The binder covered a pocket and its rim on a Gfo/Idh/MocA family oxidoreductase from Chloroflexota, a surface of aromatic and polar side chains bordered by loops. The 75-residue minibinder began with its third helix across this surface, its tail in the pocket and an early loop along the edge. All structures and outcomes here were computed, and none was measured.

Target sequence: MSRKSARSQFGVRARIGVIGTGWWATQHHIPSLLNYPAADLVGICDLKPEKLQRAADYYDIPGRFTDHRELLAADLDGVVVAVQHAYHYQVARDALDAGVSVLVEKPMTLRAHEAWDLVDRAAAGDLHLMVGYTFHFTRHAKAAHEIVRSGRLGEIQFVSGLFATMVESYLRGRPQDYVDHFQFPVTGPEPSTYSDPAIAGGGQGVLQVTHPMGMVLWVTGLHAVEVTGFVENFDLAVDLADAFSYRLSNGGVGVMGSTGGVRPHQSPLQANTYFGSAGIIEQDLTGGILRVSYHDGTSEDFADLTGDELYPQHAPARALVDLIGKGGENRAPGTVGARVVEFLEAGYRSSAEGRTARIPARPGD

Starting binder: RFDFLFNIDLDYFNKDSQKIMRRFLRRFDDDPEFREKFYRFMDGDSDGPDEEDREEFEKFVEIAQAYYVFTRFLG

Structure prediction before any mutation:
């Protein structure tokens, strides 16, 4: 039986741990939980005692662990997993096996079979599994999800995605190009975090494409069945640019393009457009604009997103807490994360092999 | 537009960068000519600002871009 329901029944705060005290967790997840009345941040964990001590001292957190299995034994309801990409699977698996619900940062895992193993373990344990897809927690994303899932766009025929961002320095291993402007708790990643393929698992695709692709698959409820890709590193150890074409499970098609090479004086471009048989959704993630046009000549407009609404970085950890305490919709389910990992895995394989890569069907497809 | 450069929590910045950002934002809010020059600079009009304004614009953009990358693109 899941422990998540018993605590909410008695009005007790959800007992949450954070595994990984790297820059993202220290900057966002830890303060998100500390400042959320429904959460009890029981402890934080890092293999590196100096990193653990710095974060714990800054936030005045007494629960400090250098072994994540000891933290997982502390009667947790849920855990945030924000370790380096290569360790997502092992740490998330250990949490699920301990009966602890999980928010795992994106990418969910580096391999599709690992992602599906986490999904299966969460289902078997009646546990929540969320992925750190922050964009999913905007009111525009919810609206797009409701419109498409209700059938108002008809059948999805074509999807266009572009994610052009300013991350080349991270992919090159030069985070110091950005960090001179900040102070703790904003430290930025270590040089190797996003530049070493053994740690990161990939470049722009793993780091950035996961966002718009996770959005597409969540909004539509579809998945990719085959991918043809061109992935280019240029002079980096990981990919800087990606171009993917794919077929959707309903027979529709899509394209997803991405580059980390946007220059400082240029605007990023982060957008998806969904073309259905009955209408079109234009989703501008950078600008916080959502526009829906129906083929019958009607439309829906939504007020632009402003401020913290554009990228609600506190929302994923708080949503895990709410899911544990209140239930409701998981807006970034592990199944979507797994579909993104299988897409990326196939996209990288397609480029390496010079041919279309097929994604094997799963039971129930 | 360039609205994403202005959604900034200054508490994330070290002392020196806070001074740069506060000076820019104050001038931007208070001086319409400075504001128009900035938009021309962002549009690539190299004949617009004098050297001192251009340096301030470039520094503001550098710092604001770093913030945006740290808060949105990697998390």
């Amino acid at each position: 039986m899941s422990r998540k329901s018993a605590r909410s029944q008695f009005g007790v705060r959800a007992r949450i741990g954070v595994i990984g005290t790297g820059w993202w967790a220290t900057q966002h997840h830890i303060p998100s939980l500390l400042n959320y009345p429904a959460a009890d941040l029981v402890g934080i964990c890092d293999l590196k005692p100096e990193k653990l001590q710095r974060a714990a001292d800054y936030y005045d957190i007494p629960g400090r662990f250098t072994d994540h299995r000891e933290l997982l034994a502390a009667d947790l309801d849920g855990v945030v997993v924000a370790v380096q990409h290569a360790y997502h699977y092992q740490v998330a698996r250990d949490a699920l096996d301990a009966g602890v619900s999980v928010l795992v940062e994106k990418p969910m895992t580096l391999r599709a079979h690992e992602a599906w193993d986490l999904v299966d373990r969460a289902a078997a344990g009646d546990l929540h599994l969320m992925v750190g897809y922050t964009f999913h927690f905007t009111r525009h994303a919810k609206a797009a999800h409701e419109i498409v899932r209700s059938g108002r766009l008809g059948e999805i025929q074509f999807v266009s995605g572009l994610f052009a961002t300013m991350v080349e320095s991270y992919l090159r291993g030069r985070p110091q190009d950005y960090v001179d402007h900040f102070q703790f708790p904003v430290t930025g990643p270590e040089p190797s975090t996003y530049s070493d393929p053994a740690i990161a698992g990939g470049g722009q695709g793993v780091l950035q494409v996961t966002h718009p692709m996770g959005m597409v698959l969540w909004v539509t409820g579809l998945h990719a069945v085959e991918v043809t890709g061109f992935v280019e590193n240029f002079d980096l150890a990981v990919d800087l640019a990606d171009a993917f074409s794919y077929r959707l499970s309903n027979g529709g098609v899509g394209v997803m393009g991405s580059t980390g090479g946007v220059r400082p004086h240029q605007s990023p471009l982060q957008a998806n457009t969904y073309f259905g048989s009955a209408g079109i959704i234009e989703q501008d993630l950078t600008g916080g604009i959502l526009r829906v046009s129906y083929h019958d000549g009607t439309s829906e407009d939504f007020a632009d997103l402003t401020g913290d609404e554009l990228y609600p970085q506190h929302a994923p950890a708080r949503a895990l807490v709410d899911l544990i305490g209140k239930g409701g919709e998981n807006r970034a389910p592990g199944t979507v994360g797994a579909r993104v990992v299988e897409f990326l895995e196939a996209g990288y394989r397609s480029s390496a092999e010079g041919r279309t890569a097929r994604i094997p069907a799963r039971p129930g497809d | 537009r360039f609205d994403f450069l202005f959604n900034i929590d200054l508490d994330y910045f070290n002392k020196d960068s806070q001074k740069i950002m506060r000076r820019f934002l104050r001038r931007f809010d208070d001086d319409p000519e400075f504001r128009e020059k900035f938009y021309r600079f962002m549009d690539g009009d190299s004949d617009g600002p004098d050297e001192e304004d251009r340096e301030e614009f470039e520094k503001f953009v550098e710092i604001a871009q770093a913030y945006y990358v740290f808060t949105r693109f990697l998390g």

Below, edited residues are the binder's, and the residues they touch are the target's.

The first variant changed Phe4 to Tyr, where a loop rested on Ser267 and Pro268. The binder's predicted hold on the target was essentially unchanged, so the starting sequence remained the working design. Tyrosine touched the same pair, and its hydroxyl apparently added little.

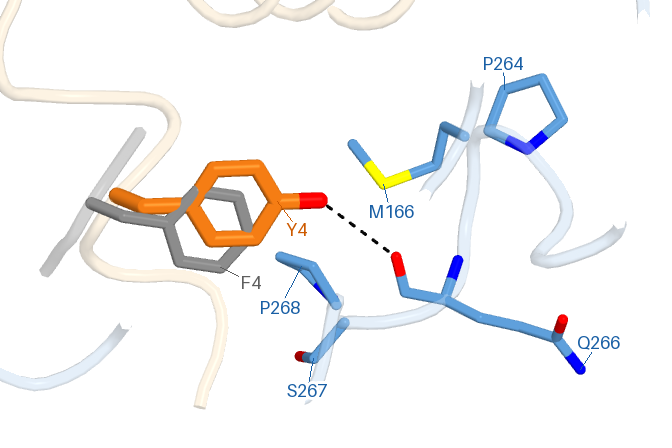
Phe4 to Tyr near target Ser267 and Pro268, with the old side chain gray, the new one orange and target residues blue. Throughout, dashed lines are the polar contacts of just the one model drawn; the description keeps to bonds found in a majority of the models.

Next came Gln18 to Arg and Gln65 to Phe. Gln18 grazed Gln183, while Gln65 lay against Met166 and Pro264 and hydrogen-bonded to the backbone of Pro264 and Gln266. One would expect this variant to bind about as tightly as the working design, which stayed. Arg18 remained peripheral, and Phe65 spread onto His265 and Gln266, perhaps trading hydrogen bonds for comparable packing.

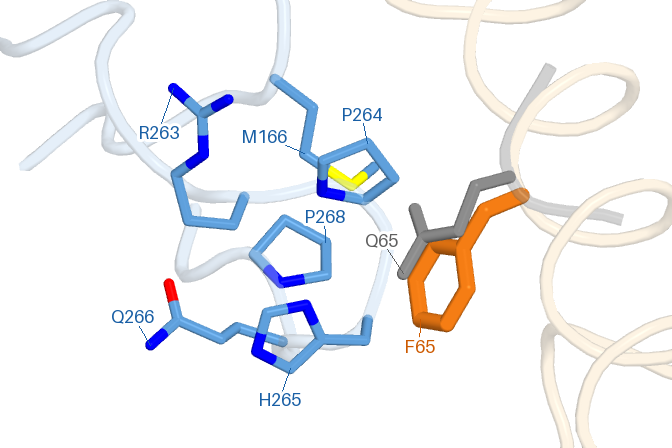
Gln65 to Phe beside target Met166, Pro264, His265 and Gln266.

Phe70 to Leu, Arg72 to Gln and Gly75 to His came together. Phe70 occupied a hydrophobic patch including Trp23, Tyr170 and Phe182, Arg72 leaned on Leu310 and Tyr311, and Gly75 hardly met the target. The modelled complex bound more tightly, and this became the working design. Leu70 kept the heart of its patch, Gln72 only brushed Tyr311, and His75 hydrogen-bonded to Trp24, Glu105 and Tyr311. Filling that polar pocket plausibly helped, though no edit was isolated.

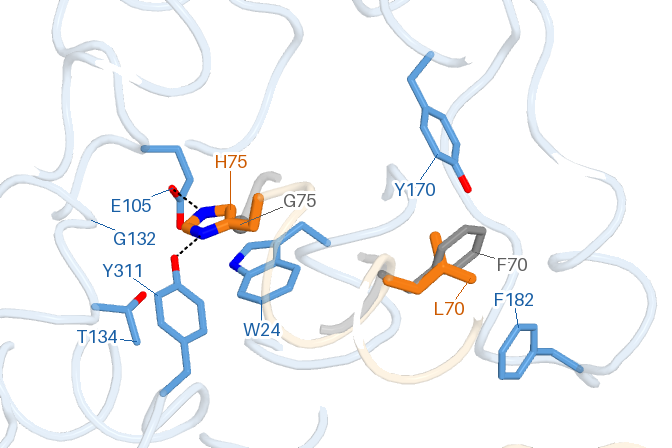
Phe70 to Leu and Gly75 to His among target Trp24, Glu105, Tyr170, Phe182 and Tyr311.

Gln65 to Asn shortened a side chain that now touched Pro264 and His265. The predicted effect on binding was positive, and the edit was kept. Asn65 retained the hydrogen bond to the Pro264 backbone and gained no contact. A shorter amide may cost less to immobilize, but the contacts alone did not explain the gain.

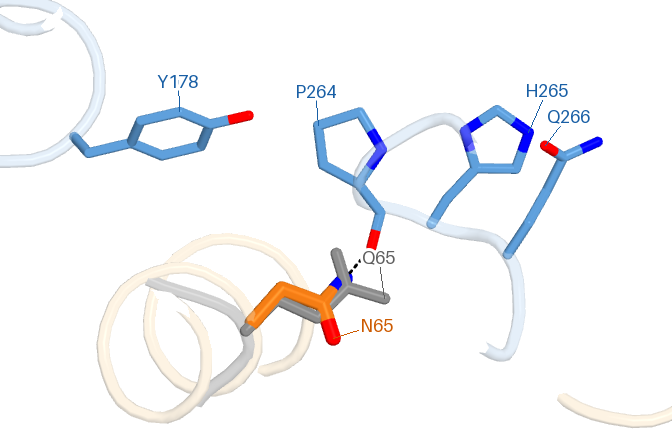
Gln65 to Asn beside target Pro264, His265 and Gln266.

Another variant combined Ser17 to Val, Gln72 to Val and His75 to Ile. Ser17 hydrogen-bonded to His181, Gln72 rested on Tyr311, and His75 bridged the polar pocket. Set against the working design, it was a far weaker predicted binder and was dropped. Val72 still met Tyr311, but Val17 and Ile75 only packed, on His181 and Lys106 respectively. The lost hydrogen bonds were the likely cost.

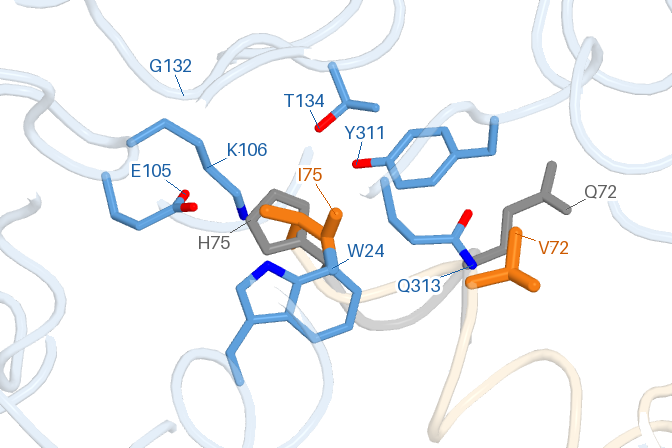
His75 to Ile and Gln72 to Val near target Trp24, Glu105, Lys106 and Tyr311.

Tyr12 to Leu accompanied Leu70 to Ile. Tyr12 covered His28 and Val186, and Leu70 touched Trp23, Tyr170, Tyr178 and Phe182. The modelled hold was weaker, and neither edit was kept. Leu12 lost His28, while Ile70 packed only against Phe182 and Val186. Branching near the backbone may have kept isoleucine from reaching across the patch.

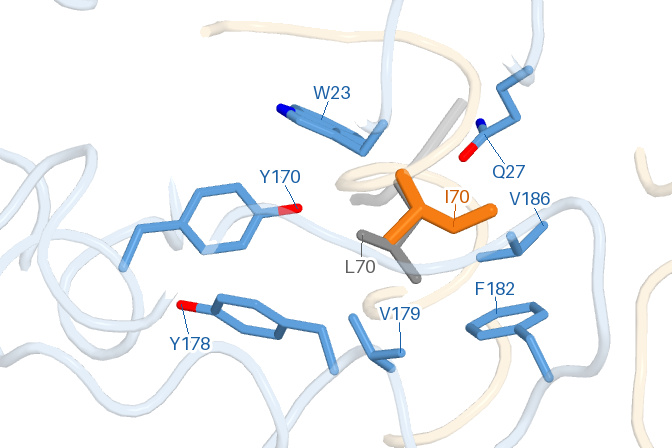
Leu70 to Ile among target Trp23, Tyr170, Phe182 and Val186.

The same positions, with the same partners, then took Tyr12 to Ala and Leu70 to Phe. One would expect far weaker binding from this variant, which was discarded. Ala12 kept only its backbone bond to Gln183, whereas Phe70 packed broadly, suggesting that losing the tyrosine ring was costly.

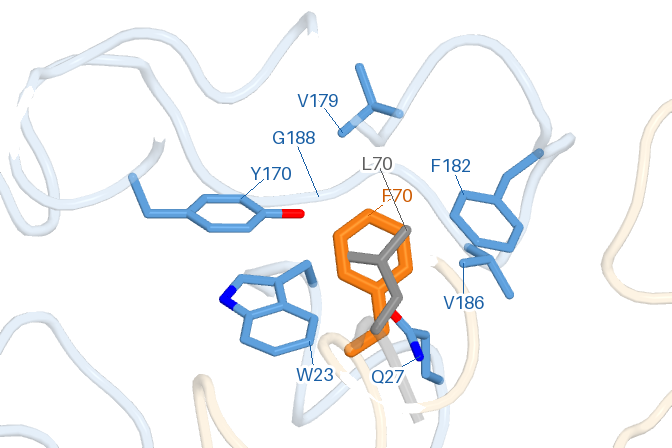
Leu70 to Phe among target Trp23, Tyr170, Val179 and Phe182.

Asn65 to Val, Leu70 to Tyr and Thr71 to Asn followed. Asn65 bonded to the Pro264 backbone, Leu70 sat in its aromatic patch, and Thr71's backbone bonded to Gln313. The complex was predicted to bind less tightly, leaving the working design in place. Val65 lost its hydrogen bond, and Tyr70 left Tyr170 and Tyr178. New bonds from Tyr70 to the Thr187 backbone and from Asn71 to His28 apparently did not compensate.

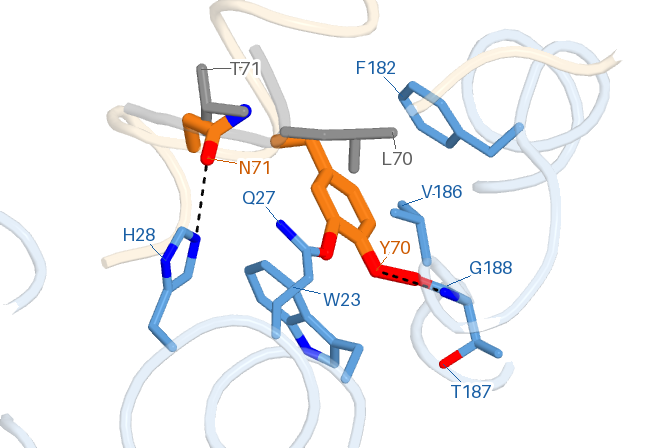
Leu70 to Tyr and Thr71 to Asn near target Trp23, His28 and Thr187.

The next edits were Phe13 to Leu, Ala66 to Leu and His75 to Pro. Phe13 lay on His181 and Phe182, Ala66 touched Phe182, and His75 bonded to Trp24, Glu105 and Tyr311. Their combined effect on computed binding was negative, and they were set aside. Leu13 lost His181, and Leu66 added Tyr178 and Pro264. Pro75 met Trp23 and Tyr170 but could not replace histidine's side-chain bonds, a plausible source of the loss.

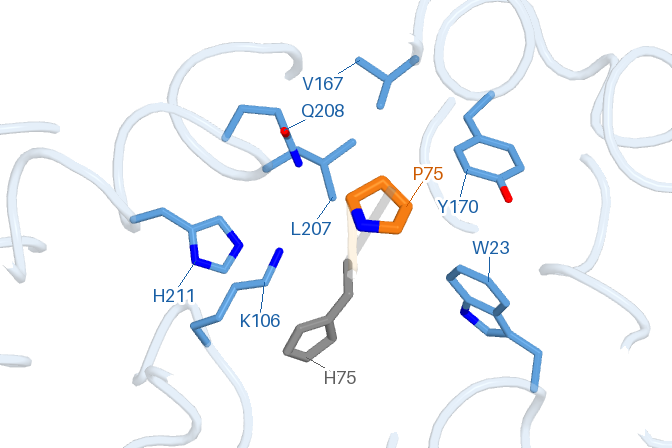
His75 to Pro near target Trp23, Lys106 and Tyr170.

Glu62 to Asp, Leu70 to Met and Thr71 to Tyr altered a hydrogen bond partner of His181, the occupant of the aromatic patch and a neighbor of Gln313. This variant was a weaker predicted binder than the working design and was dropped. Tyr71 gained a bond to Asp308, but Asp62 had no lasting contact and Met70 left Tyr170 and Tyr178. Either loss could have contributed.

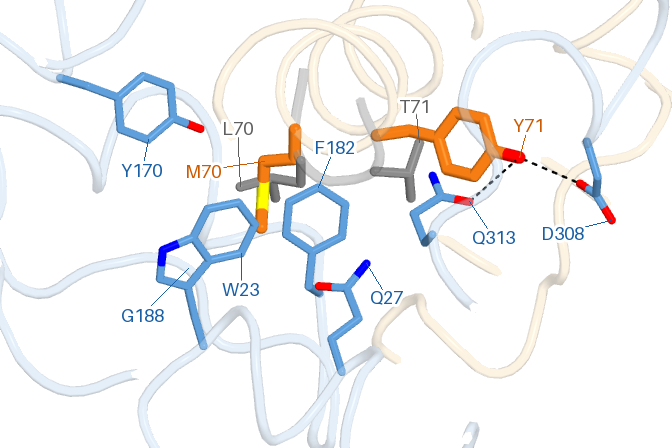
Leu70 to Met and Thr71 to Tyr near target Trp23, Phe182, Asp308 and Gln313.

Phe4 to Tyr returned with Glu58 to Tyr and Phe73 to Thr. Phe4 and Glu58 had no stable partners at this stage, while Phe73 lay on Met166, Pro268 and Gln270. The predicted hold was stronger, and all three edits entered the working design. Tyr4 met Pro268 and Thr286, and Tyr58 met His265. Thr73 packed against Phe135 and Phe163 and added a backbone bond to His211. A smaller residue may have seated the helix end better, although the new rim contacts could also account for the gain.

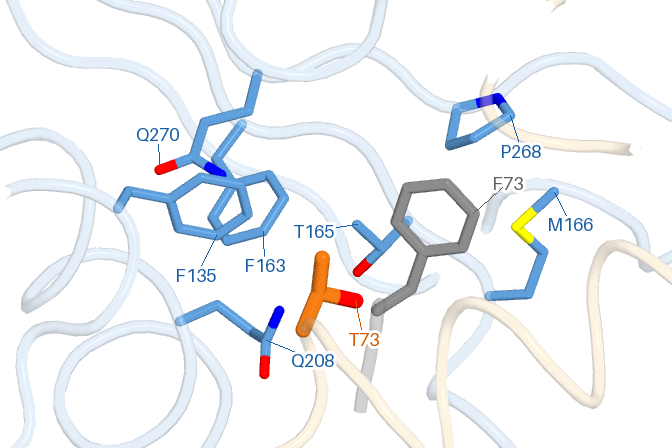
Phe73 to Thr among target Phe135, Phe163, Met166 and Gln208.

Asp3 to Asn, Leu70 to Lys and Gln72 to Asp came next. Asp3 skimmed Leu305, Thr306 and Leu310, Leu70 touched Trp23, Val179 and Phe182, and Gln72 met Tyr311. One would expect this variant to bind far more weakly, and it was discarded. Asn3 bonded to the Leu305 backbone, Lys70 bonded to Gln27, and Asp72 kept Tyr311. Placing lysine's charge in a hydrophobic patch was a likely penalty.

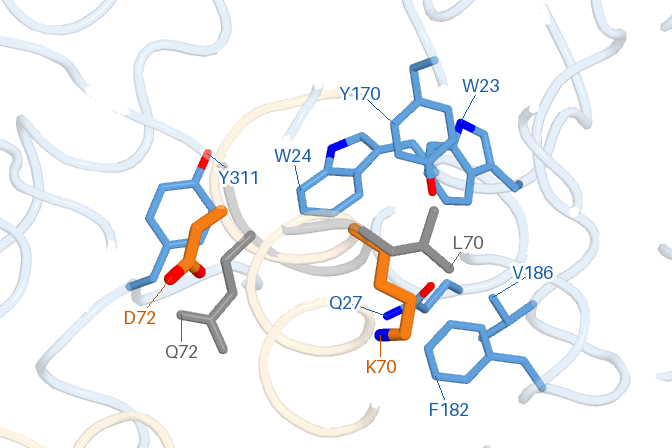
Leu70 to Lys and Gln72 to Asp near target Trp23, Gln27, Phe182 and Tyr311.

Tyr68 to Gln replaced a ring that lay on Pro268 and Thr286 and hydrogen-bonded to the latter. The modelled complex bound less tightly, so tyrosine stayed. Gln68 found no consistent partner, suggesting that this ledge needed the ring's reach and flat face.

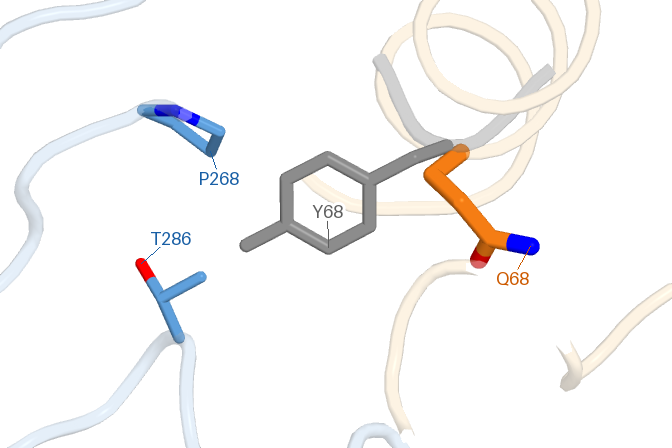
Tyr68 to Gln beside target Pro268 and Thr286.

Asn7 to Gln was paired with Leu74 to Thr. Asn7 bonded to the Gly307 backbone, and Leu74 nestled among Trp23, Tyr170, Pro189, Tyr194 and Leu207. The predicted effect was strongly negative, and neither edit stayed. Gln7 preserved its bond, but Thr74 made only glancing contacts, probably leaving the hydrophobic recess unfilled.

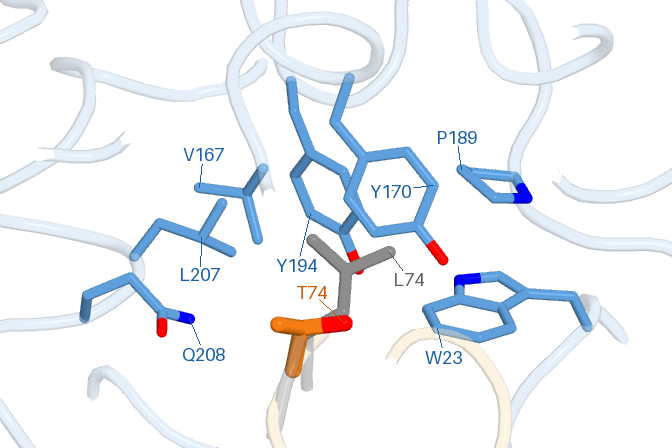
Leu74 to Thr among target Trp23, Tyr170, Tyr194 and Leu207.

Asp11 to Ala came with Ala66 to Leu. Asp11 bonded through its backbone to Gln183, and Ala66 touched Phe182. This variant was a stronger predicted binder and became the working design. Ala11 kept the backbone bond, while Leu66 again reached Tyr178 and Pro264. Fuller packing may have helped, with the earlier Leu66 variant held back by its other edits, but removing the aspartate could also have mattered.

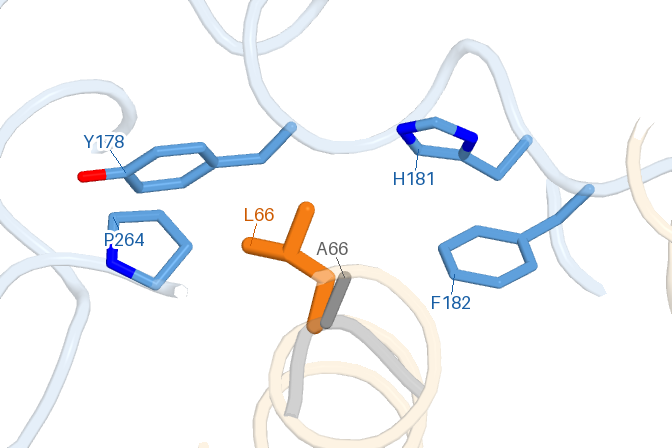
Ala66 to Leu among target Tyr178, Phe182 and Pro264.

Gln18 to Leu and Leu74 to Ile changed a residue grazing Gln183 and the one filling the hydrophobic recess. The modelled hold was far weaker, and both edits were dropped. Leu18 had no stable contact, and Ile74 kept all of leucine's partners. Isoleucine's branching may have strained the tail, but the contacts did not explain so large a loss.

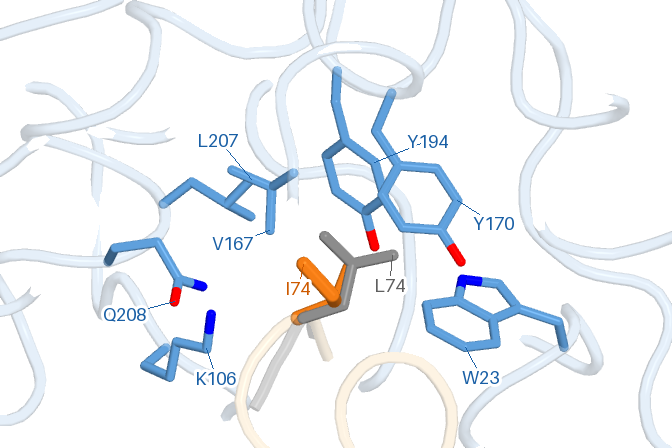
Leu74 to Ile among target Trp23, Val167, Tyr170, Tyr194 and Leu207.

The best design overall carried Phe4 to Tyr, Asp11 to Ala, Glu58 to Tyr, Gln65 to Asn, Ala66 to Leu, Phe70 to Leu, Arg72 to Gln, Phe73 to Thr and Gly75 to His. It was predicted to bind far better than the start, with a confidently modelled interface.

Final binder: RFDYLFNIDLAYFNKDSQKIMRRFLRRFDDDPEFREKFYRFMDGDSDGPDEEDREEFYKFVEIANLYYVLTQTLH

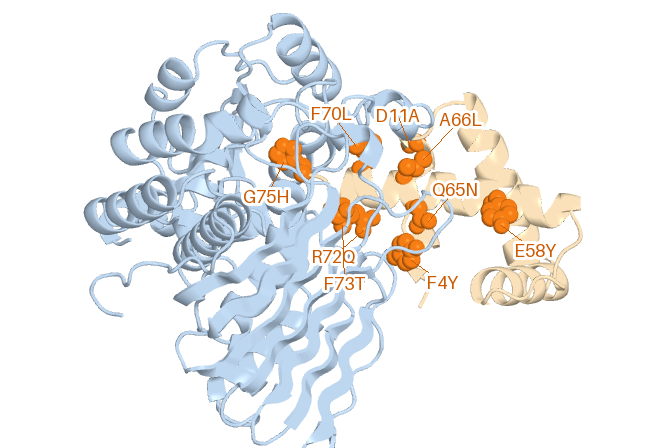
The final complex, with the target pale blue, the binder pale orange and the side chains that differ from the start as orange spheres.

The predictions favored a hydrophobic core of binder leucines: 66 and 70 against target Phe182, and 74 in the recess by target Trp23 and Tyr170. Beyond it, they favored a small Thr73 and a His75 facing target Trp24. Along the rim, they favored binder Asn65 bonding to the target backbone, Tyr68 on target Pro268, Tyr12 on target Val186, and Ser17 bonding to target His181. Only the preferences at 65 and 68 rested on single edits. The grouped variants argued against charge at binder position 70, branching near the backbone at 70 or 74, shrinking Tyr12, and nonpolar replacements for His75.